Side-chain recognition between a nanobody and a carrier domain

The target was a carrier domain-containing protein from Ereboglobus: MSPQQPDTNPSEKLSRYEPEVREAYARYCETGDVDAVQIVIIAMVREHLPKPSDAPITDEQKLVEDLGYDSLAVAEVVFAIEDTFGLRIETSEIMQISTVGSLKEFIAKKLGPKNE

The starting binder was a nanobody of 120 residues: QVQLQESGGGLVQAGGSLRLSCAASGSDFIILSMGWYRQAPGKEREQVAGIDLLGGTIYADSVKGRFTISRDNDTVYLQMNSLKPEDTAVYYCAAKATRRGYGGRAETYWGQGTQVTVSS

Backbone model:
Amino acid sequence: MSPQQPDTNPSEKLSRYEPEVREAYARYCETGDVDAVQIVIIAMVREHLPKPSDAPITDEQKLVEDLGYDSLAVAEVVFAIEDTFGLRIETSEIMQISTVGSLKEFIAKKLGPKNE
Amino acid sequence: QVQLQESGGGLVQAGGSLRLSCAASGSDFIILSMGWYRQAPGKEREQVAGIDLLGGTIYADSVKGRFTISRDNDTVYLQMNSLKPEDTAVYYCAAKATRRGYGGRAETYWGQGTQVTVSS
């Protein structure tokens, strides 16, 4: 599975993000570090907030009720994740995601819940 | 590109029930929301109910408590209970969709309609 052949310059994919996020993505691409993916996912959720905010994002927060996502914003963050990690996420799977934590768990499962 | 097929309309006596179904088909889209509109002769089309990807629903005041919208993947259902003659209309399925891989632009697609007739 693993998106083992990322683009030639993995860190370039996230050039608009803070260095910590780019380094986490690079770590994932080099070693398969799924915990580093969580840093990238949180950054993407923040980037796609309908109302930008620097407030902490926690796993218990619901995308719609707590973060103000509408369905377009959900689709947009899903597309960003698909493009970044080389995934395909189906509607039936999107419909089961309600919290930040459930999104993170779902993506970790798609990428390989256990590296070794 | 997205095609919608309604079914389940018909003739029913006042106080009765019907269930409408609408299946969306098409490749490379995410269906952001689905819903039902209705149009009686000589009247404007009005939204009856809608449901989004995450289960959020809206209803016209005139149908609250009688109609229930639900969604399974890319199929939407409208359970219509306690029907009244004023519910008589052509019911249209609608879907708002965006092309996969390109966010930020969504289009609305319409079915061809199914007649619901409620007799006294």
């Amino acid at each position: 599975m693993s998106p083992q052949q990322p683009d030639t310059n993995p860190s370039e994919k996230l050039s608009r993000y803070e260095p910590e996020v780019r380094e986490a993505y690079a770590r994932y691409c080099e070693t398969g570090d799924v915990d580093a993916v969580q840093i990238v996912i949180i950054a993407m959720v923040r980037e796609h907030l309908p109302k930008p905010s620097d407030a902490p994002i926690t796993d218990e927060q619901k995308l719609v009720e707590d973060l103000g996502y509408d369905s377009l914003a959900v689709a947009e963050v899903v597309f960003a994740i698909e493009d970044t990690f080389g995934l395909r996420i189906e509607t039936s799977e999107i419909m089961q995601i309600s919290t930040v934590g459930s999104l993170k768990e779902f993506i970790a499962k798609k990428l390989g819940p256990k590296n070794e | 590109q997205v095609q919608l097929q309604e079914s389940g309309g018909g003739l029913v006596q006042a106080g009765g029930s019907l269930r409408l179904s609408c299946a969306a088909s098409g490749s490379d889209f995410i269906i952001l929301s689905m819903g039902w509109y209705r149009q009686a002769p000589g009247k404007e089309r009005e939204q009856v109910a809608g449901i989004d990807l995450l289960g959020g629903t809206i209803y016209a005041d005139s149908v609250k408590g009688r109609f229930t919208i639900s969604r399974d993947n890319d199929t939407v259902y409208l359970q219509m209970n306690s029907l009244k003659p004023e519910d008589t209309a052509v019911y249209y399925c609608a879907a708002k969709a965006t092309r996969r891989g390109y966010g930020g632009r969504a289009e609305t697609y319409w079915g061809q309609g199914t007649q619901v007739t409620v007799s006294s």

The site was largely helical, with hydrophobic target residues (Val64, Leu72, Val74, Ala75, Val78, Phe79, Ile94, Met95) alongside polar Ser71 and Glu82 and the loop residues Asp70, Arg88 and Ile89. The nanobody faced it with all three CDR loops and part of its framework. Residues are numbered sequentially along each chain, without an antibody numbering scheme. All structures and effects described here were computed, and none was checked by experiment. Each candidate was compared with the template, the best design up to that point, which was initially the starting nanobody.

The candidate L32M+D52H had lower predicted affinity. In CDR1, Leu32 had rested against the target's Ser71 and Leu72, and its backbone had hydrogen-bonded to Ser71. Methionine added contact with Ala75 but lost that bond, while His52 in CDR2 only grazed Ser71, as aspartate had. The binder's Leu53 also lost its backbone bond to Ser71, so the extra nonpolar contact may not have repaid the polar losses.

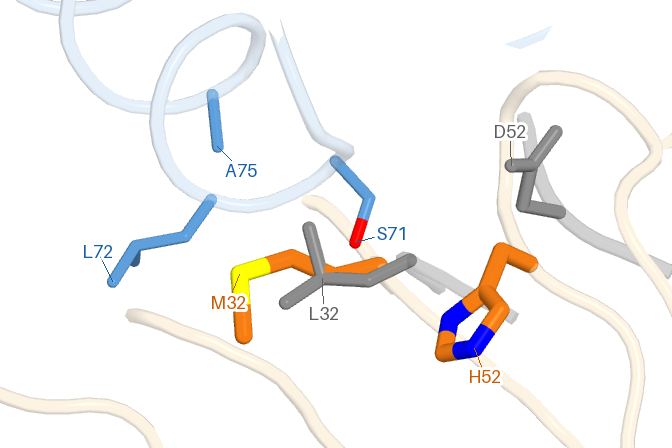
L32M+D52H near target Ser71, Leu72 and Ala75, with old side chains in gray, new ones in orange and target residues in blue. Dashes in these pictures mark polar contacts in a single prediction; the discussion ignores those that don't recur across predictions.

R100F+G103R also lowered predicted affinity. Arg100 in CDR3 had lain against the target's Phe79 and Arg88, formed a salt bridge with Glu82 and hydrogen-bonded to the backbone of Ile89. Phenylalanine met Phe79 and Asp83 but could supply neither polar interaction, and the salt bridge from the binder's Asp28 to target Arg88 disappeared too. Arg103 merely brushed the target's Glu76.

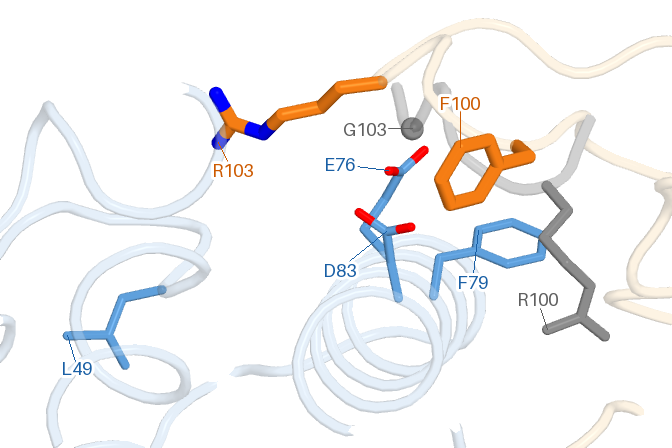
R100F+G103R with target Glu76, Phe79 and Asp83, the old binder superimposed on the new pose.

With I30R+L53F, predicted affinity fell. Ile30 in CDR1 had sat against the target's Phe79 and Ile94. Arginine kept those contacts and reached Glu82 and the Ile89 backbone, but the binder's Arg100 lost its own bond to Ile89, suggesting competition for one polar site. In CDR2, Phe53 lay against target Ser71 and Val74, without leucine's Ile94 contact or backbone bond to Ser71.

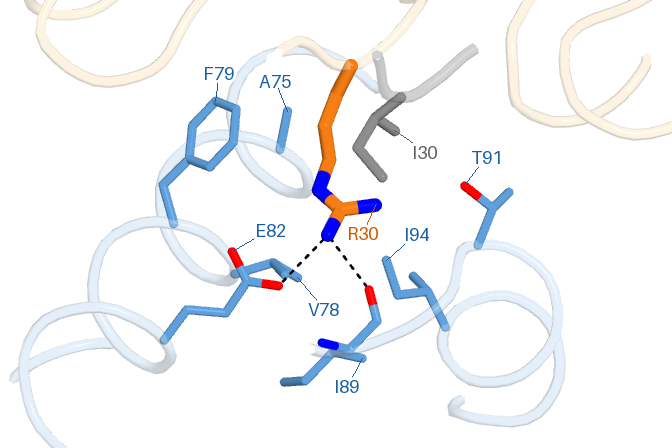
I30R among target Ala75, Phe79, Glu82, Ile89 and Ile94.

Predicted affinity was much lower for L53M+R99I. Leu53 had engaged the target's Ser71 and Ile94, whereas Arg99 in CDR3 had only skimmed Phe79. The candidate could not be placed reliably on the target, so no new contacts were available to explain so large a loss.

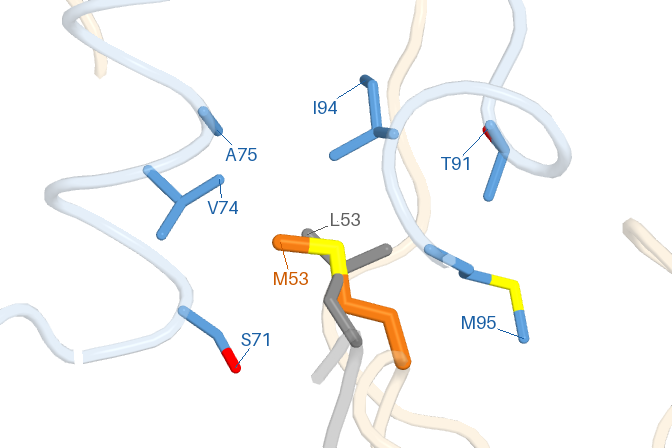
L53M beside target Ser71, Ile94 and Met95.

G103H+G104N left predicted affinity essentially unchanged, and the template was kept. Both CDR3 glycines had been near the target's Glu76, to which the backbone of Gly104 was hydrogen-bonded. That bond vanished, and the new side chains made only glancing contact, while the binder's Ile30, Thr98 and Arg100 each gained some packing. The bond was apparently dispensable, or its loss was offset.

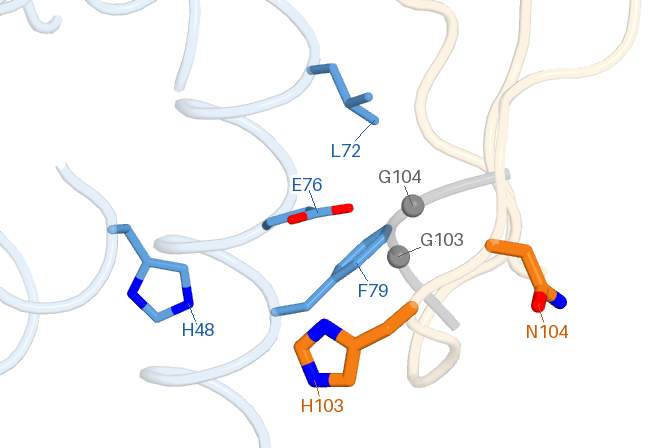
G103H+G104N near target Leu72, Glu76 and Phe79.

L54F+R100L gave far lower predicted affinity, with no dependable model of the complex. Leu54 in CDR2 had nestled against the target's Val64 and Val74, where an aromatic ring may have been too bulky. Leucine at position 100 could not have reproduced arginine's bonds to target Glu82 and Ile89. Either mutation could have been responsible.

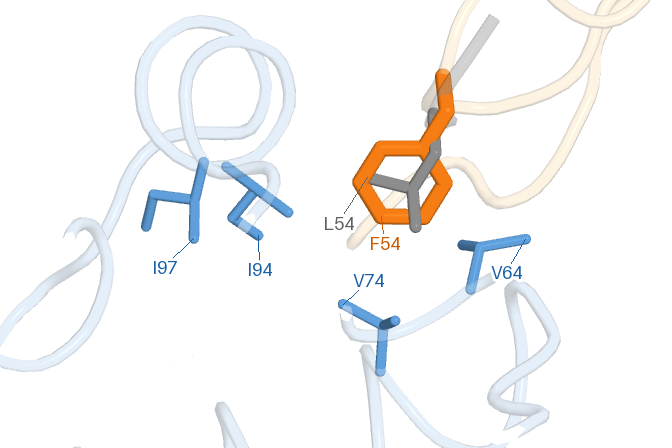
L54F with target Val64, Val74 and Ile94.

For I30T+L54A, predicted affinity dropped sharply, and the binding mode was again uncertain. Both mutations removed hydrophobic surface, from the residue facing target Phe79 and Ile94 and from the one facing Val64 and Val74. Threonine and alanine plausibly left these patches poorly covered.

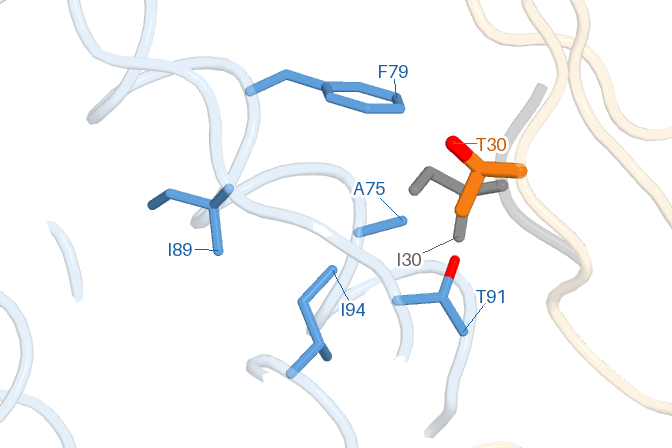
I30T near target Ala75, Phe79 and Ile94, the variant superimposed on the earlier design's pose.

The candidate L54D+G101M was lower in predicted affinity. Asp54 hardly reached the target's Val64 and gave up Val74, consistent with the cost of placing a carboxylate against nonpolar side chains. Neighbouring Leu53 lost its backbone bond to target Ser71. In CDR3, Met101 made fuller contact with Phe79 than glycine had, but the pair was still a net loss.

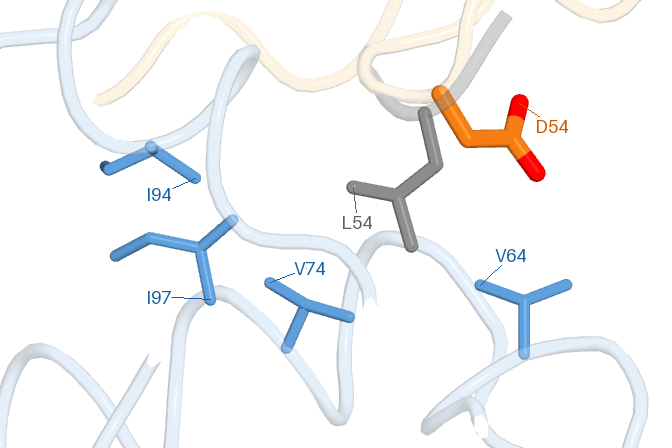
L54D facing target Val64, Val74 and Ile94.

I30Y+G101M reduced predicted affinity as well. Tyr30 retained isoleucine's contacts, spread onto the target's Ala75 and Val78, and hydrogen-bonded to Glu82 and the Ile89 backbone. As with arginine at this position, the binder's Arg100 lost its bond to Ile89 and paired with Asp83, so the new bonds seemed to come at a neighbour's expense. Met101 found no lasting partner this time.

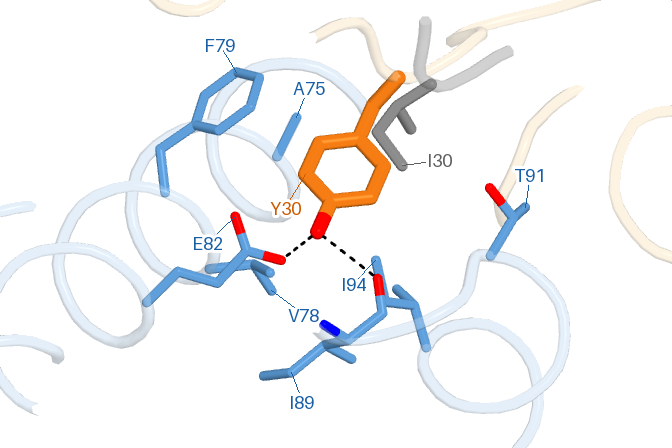
I30Y among target Val78, Phe79, Glu82, Ile89 and Ile94.

With G55L+T98A, predicted affinity was higher, and this candidate became the template. Gly55 in CDR2 had made no stable contact, whereas leucine reached the target's Val64 and Asp70. In CDR3, Ala98 kept threonine's contact with Phe79. The binder's Asp52 now hydrogen-bonded to target Ser71, while Leu53 lost its own bond there and exchanged Ile94 for Met95. Ile30 gained contact with Ala75, and Arg100 packed against Glu82. The added surface at position 55 was a plausible cause, though neither mutation was tried alone.

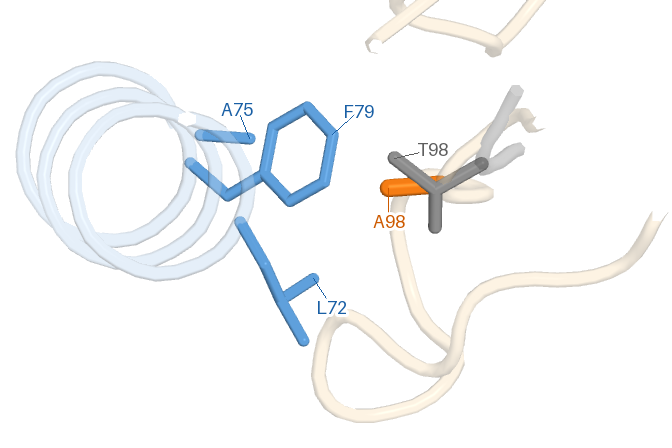
T98A beside target Leu72, Ala75 and Phe79.

Against the new template, R100G+G103N had much lower predicted affinity. Without a side chain, position 100 lost its bonds to the target's Glu82 and Ile89 and scarcely met Phe79. Asn103 made no consistent contact. The binder's Asp28 also parted from Arg88, and Leu55 from Val64 and Asp70, suggesting that Arg100 had helped to seat the whole nanobody.

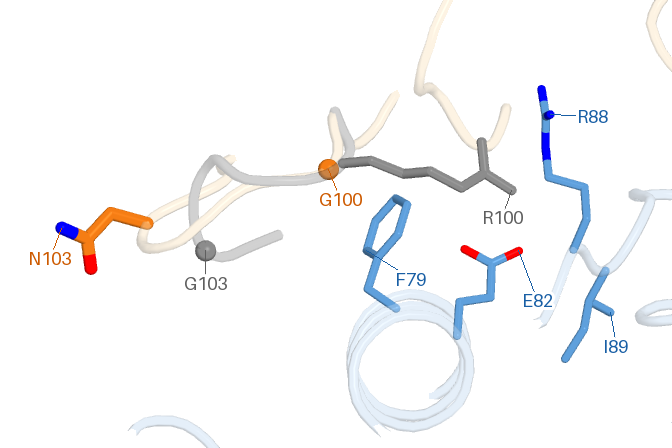
R100G+G103N with target Phe79, Glu82, Arg88 and Ile89.

L53K+R99K caused a steep fall in predicted affinity and yielded no trustworthy arrangement of the two proteins. Lysine replaced a leucine lying against the target's Ser71 and Met95, where a charge may have been hard to accommodate. The mutation at position 99, on the fringe of target Phe79, conserved charge, but its share of the loss could not be separated.

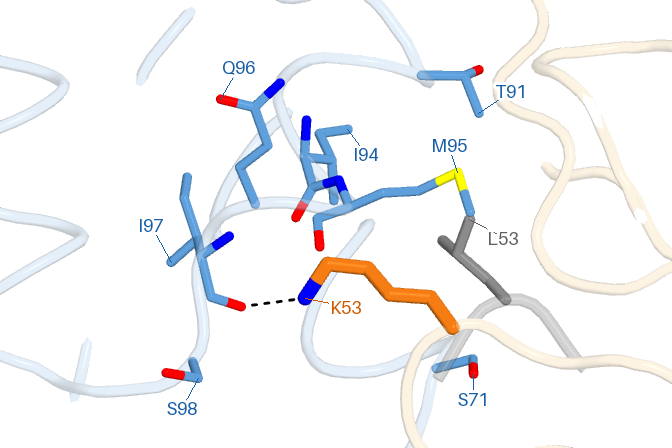
L53K near target Ser71, Ile94 and Met95.

Predicted affinity was far lower with A98M+R100E. Met98 extended alanine's contact with the target's Phe79 to Leu72, Ala75 and Glu76. Glu100 stayed on Phe79, but lost the bonds to Glu82 and Ile89 and brought a negative charge close to Asp83. The salt bridge from binder Asp28 to Arg88 broke once more. Charge reversal beside acidic residues probably outweighed any benefit from the methionine.

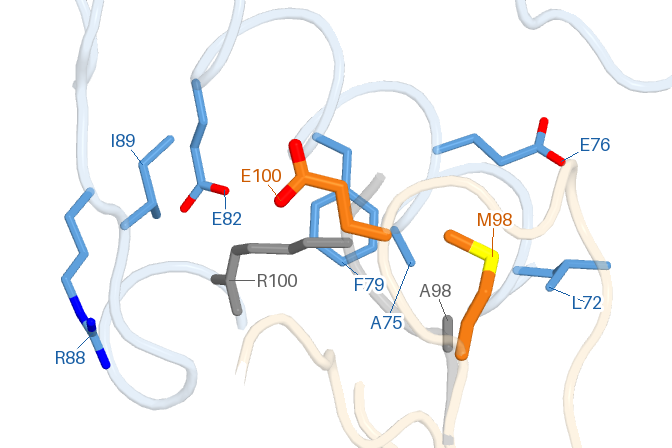
A98M+R100E with target Leu72, Glu76, Phe79, Glu82 and Arg88.

D28Q+D52S lowered predicted affinity. Asp28 had paired with the target's Arg88 and Asp52 had hydrogen-bonded to Ser71, and neither neutral replacement held a contact. The backbone of the binder's Ser27 picked up Arg88, while Leu55 moved from Val64 and Asp70 to Met95. The carboxylates may have helped to position their loops.

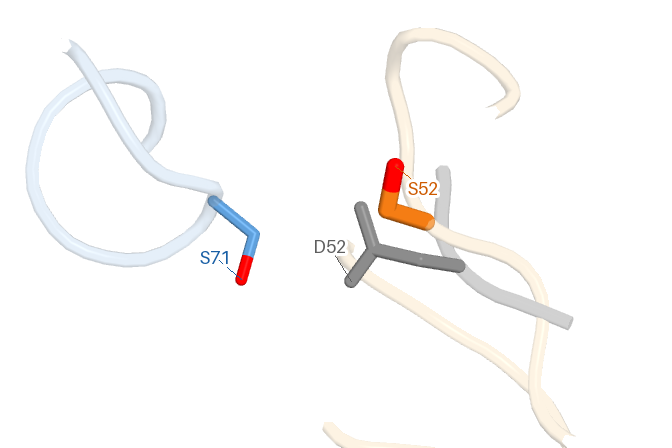
D52S next to target Ser71.

The candidate L55D+G104L showed a large decrease in predicted affinity. Asp55 lost leucine's contacts with the target's Val64 and Asp70, perhaps because it was repelled by the latter, and the bond from binder Asp52 to Ser71 went with them. Leu104 covered Leu72, Glu76 and Phe79, where glycine had made little contact, but this added surface did not rescue the pair.

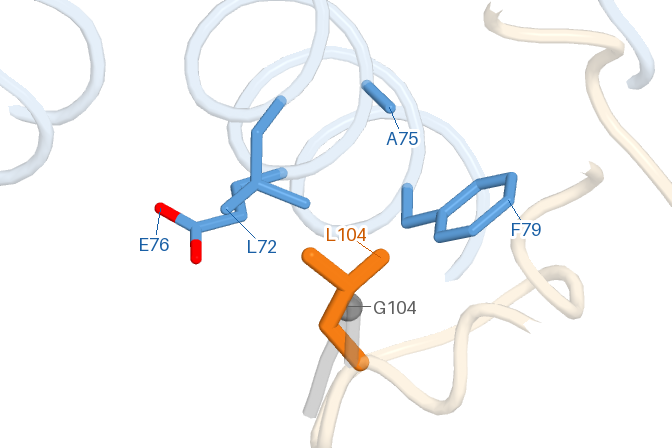
G104L against target Leu72, Glu76 and Phe79.

L54V+A106P raised predicted affinity and was adopted as the template. Val54 kept leucine's contact with the target's Val64 and traded Val74 for Asp70 and Ser71, while adjacent Leu55 let go of Val64. In CDR3, Pro106 settled against target Leu72, which alanine had only grazed, and the binder's Ile30 gained Val78. A compact branched side chain may have fitted well at position 54, and proline may have stiffened its loop, but their contributions were not separated.

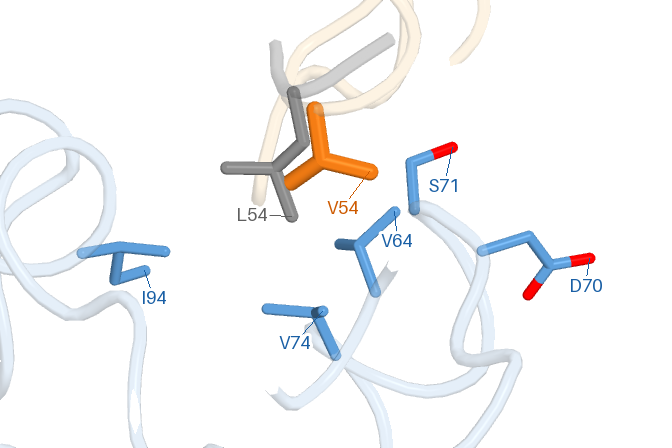
L54V with target Val64, Asp70, Ser71 and Val74.

For L53M+V54S, predicted affinity was much lower. Met53 preserved leucine's contacts with the target's Ser71 and Met95 and added Val74. Ser54, however, lost Asp70 and Ser71 and kept only a slight touch on Val64. The binder's Asp52 lost its bond to Ser71, and Pro106 came away from Leu72. A small polar residue seemed a poor substitute for valine, although methionine at position 53 had also featured in an earlier large loss.

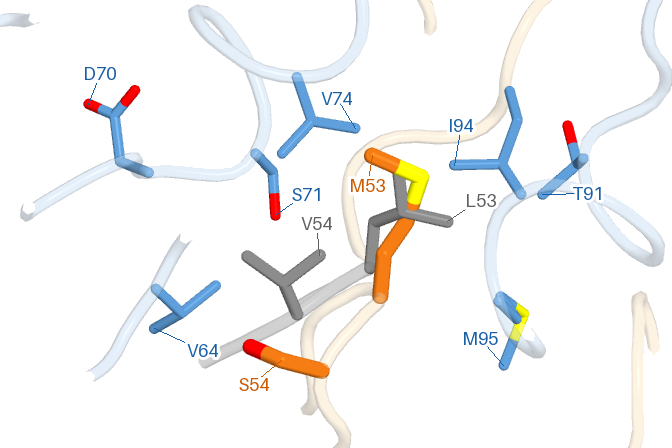
L53M+V54S near target Val64, Ser71, Val74 and Met95.

The best design overall carried L54V+G55L+T98A+A106P. Its predicted affinity was far higher than that of the starting nanobody, and its interface was modelled with confidence.

Its sequence was: QVQLQESGGGLVQAGGSLRLSCAASGSDFIILSMGWYRQAPGKEREQVAGIDLVLGTIYADSVKGRFTISRDNDTVYLQMNSLKPEDTAVYYCAAKAARRGYGGRPETYWGQGTQVTVSS

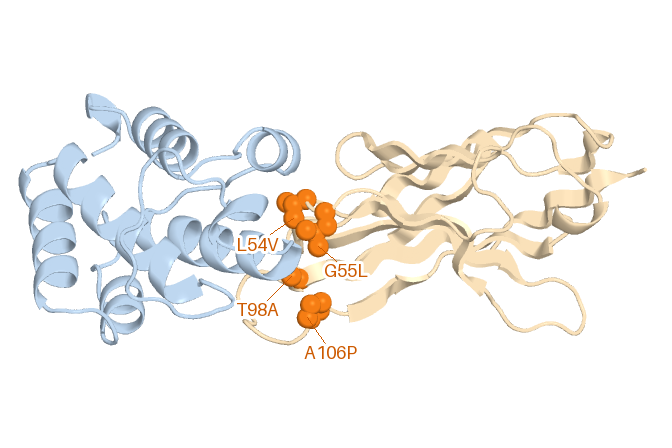
The final complex, with the target in pale blue, the binder in pale orange and the side chains that differ from the start as orange spheres.

Because mutations came in pairs, the preferences at single positions remain inferences. At the polar end of the site, the predictions favored arginine at binder position 100, bonding to the target's Glu82 and Ile89 backbone, with Asp28 paired to the target's Arg88. Every candidate that replaced Arg100 fared worse. Beside it they favored Ile30, a medium-sized hydrophobe covering target Ala75, Val78, Phe79 and Ile94 without competing for the arginine's partners.

Around the target's Ser71, the predictions favored Asp52 as a hydrogen-bond partner, surrounded by aliphatic side chains: Leu32 toward target Leu72, Leu53 toward Met95 and Val54 toward Val64 and Asp70. Leu55 accompanied a gain, although it was not among the main contacts of the final model. In CDR3, Ala98 against target Phe79 and Pro106 against Leu72 completed the favored surface. The predictions argued against charged residues at positions 53 to 55, against aromatic rings at 53 or 54, against alanine or serine at 54, and against adding contact area at the expense of the polar anchors.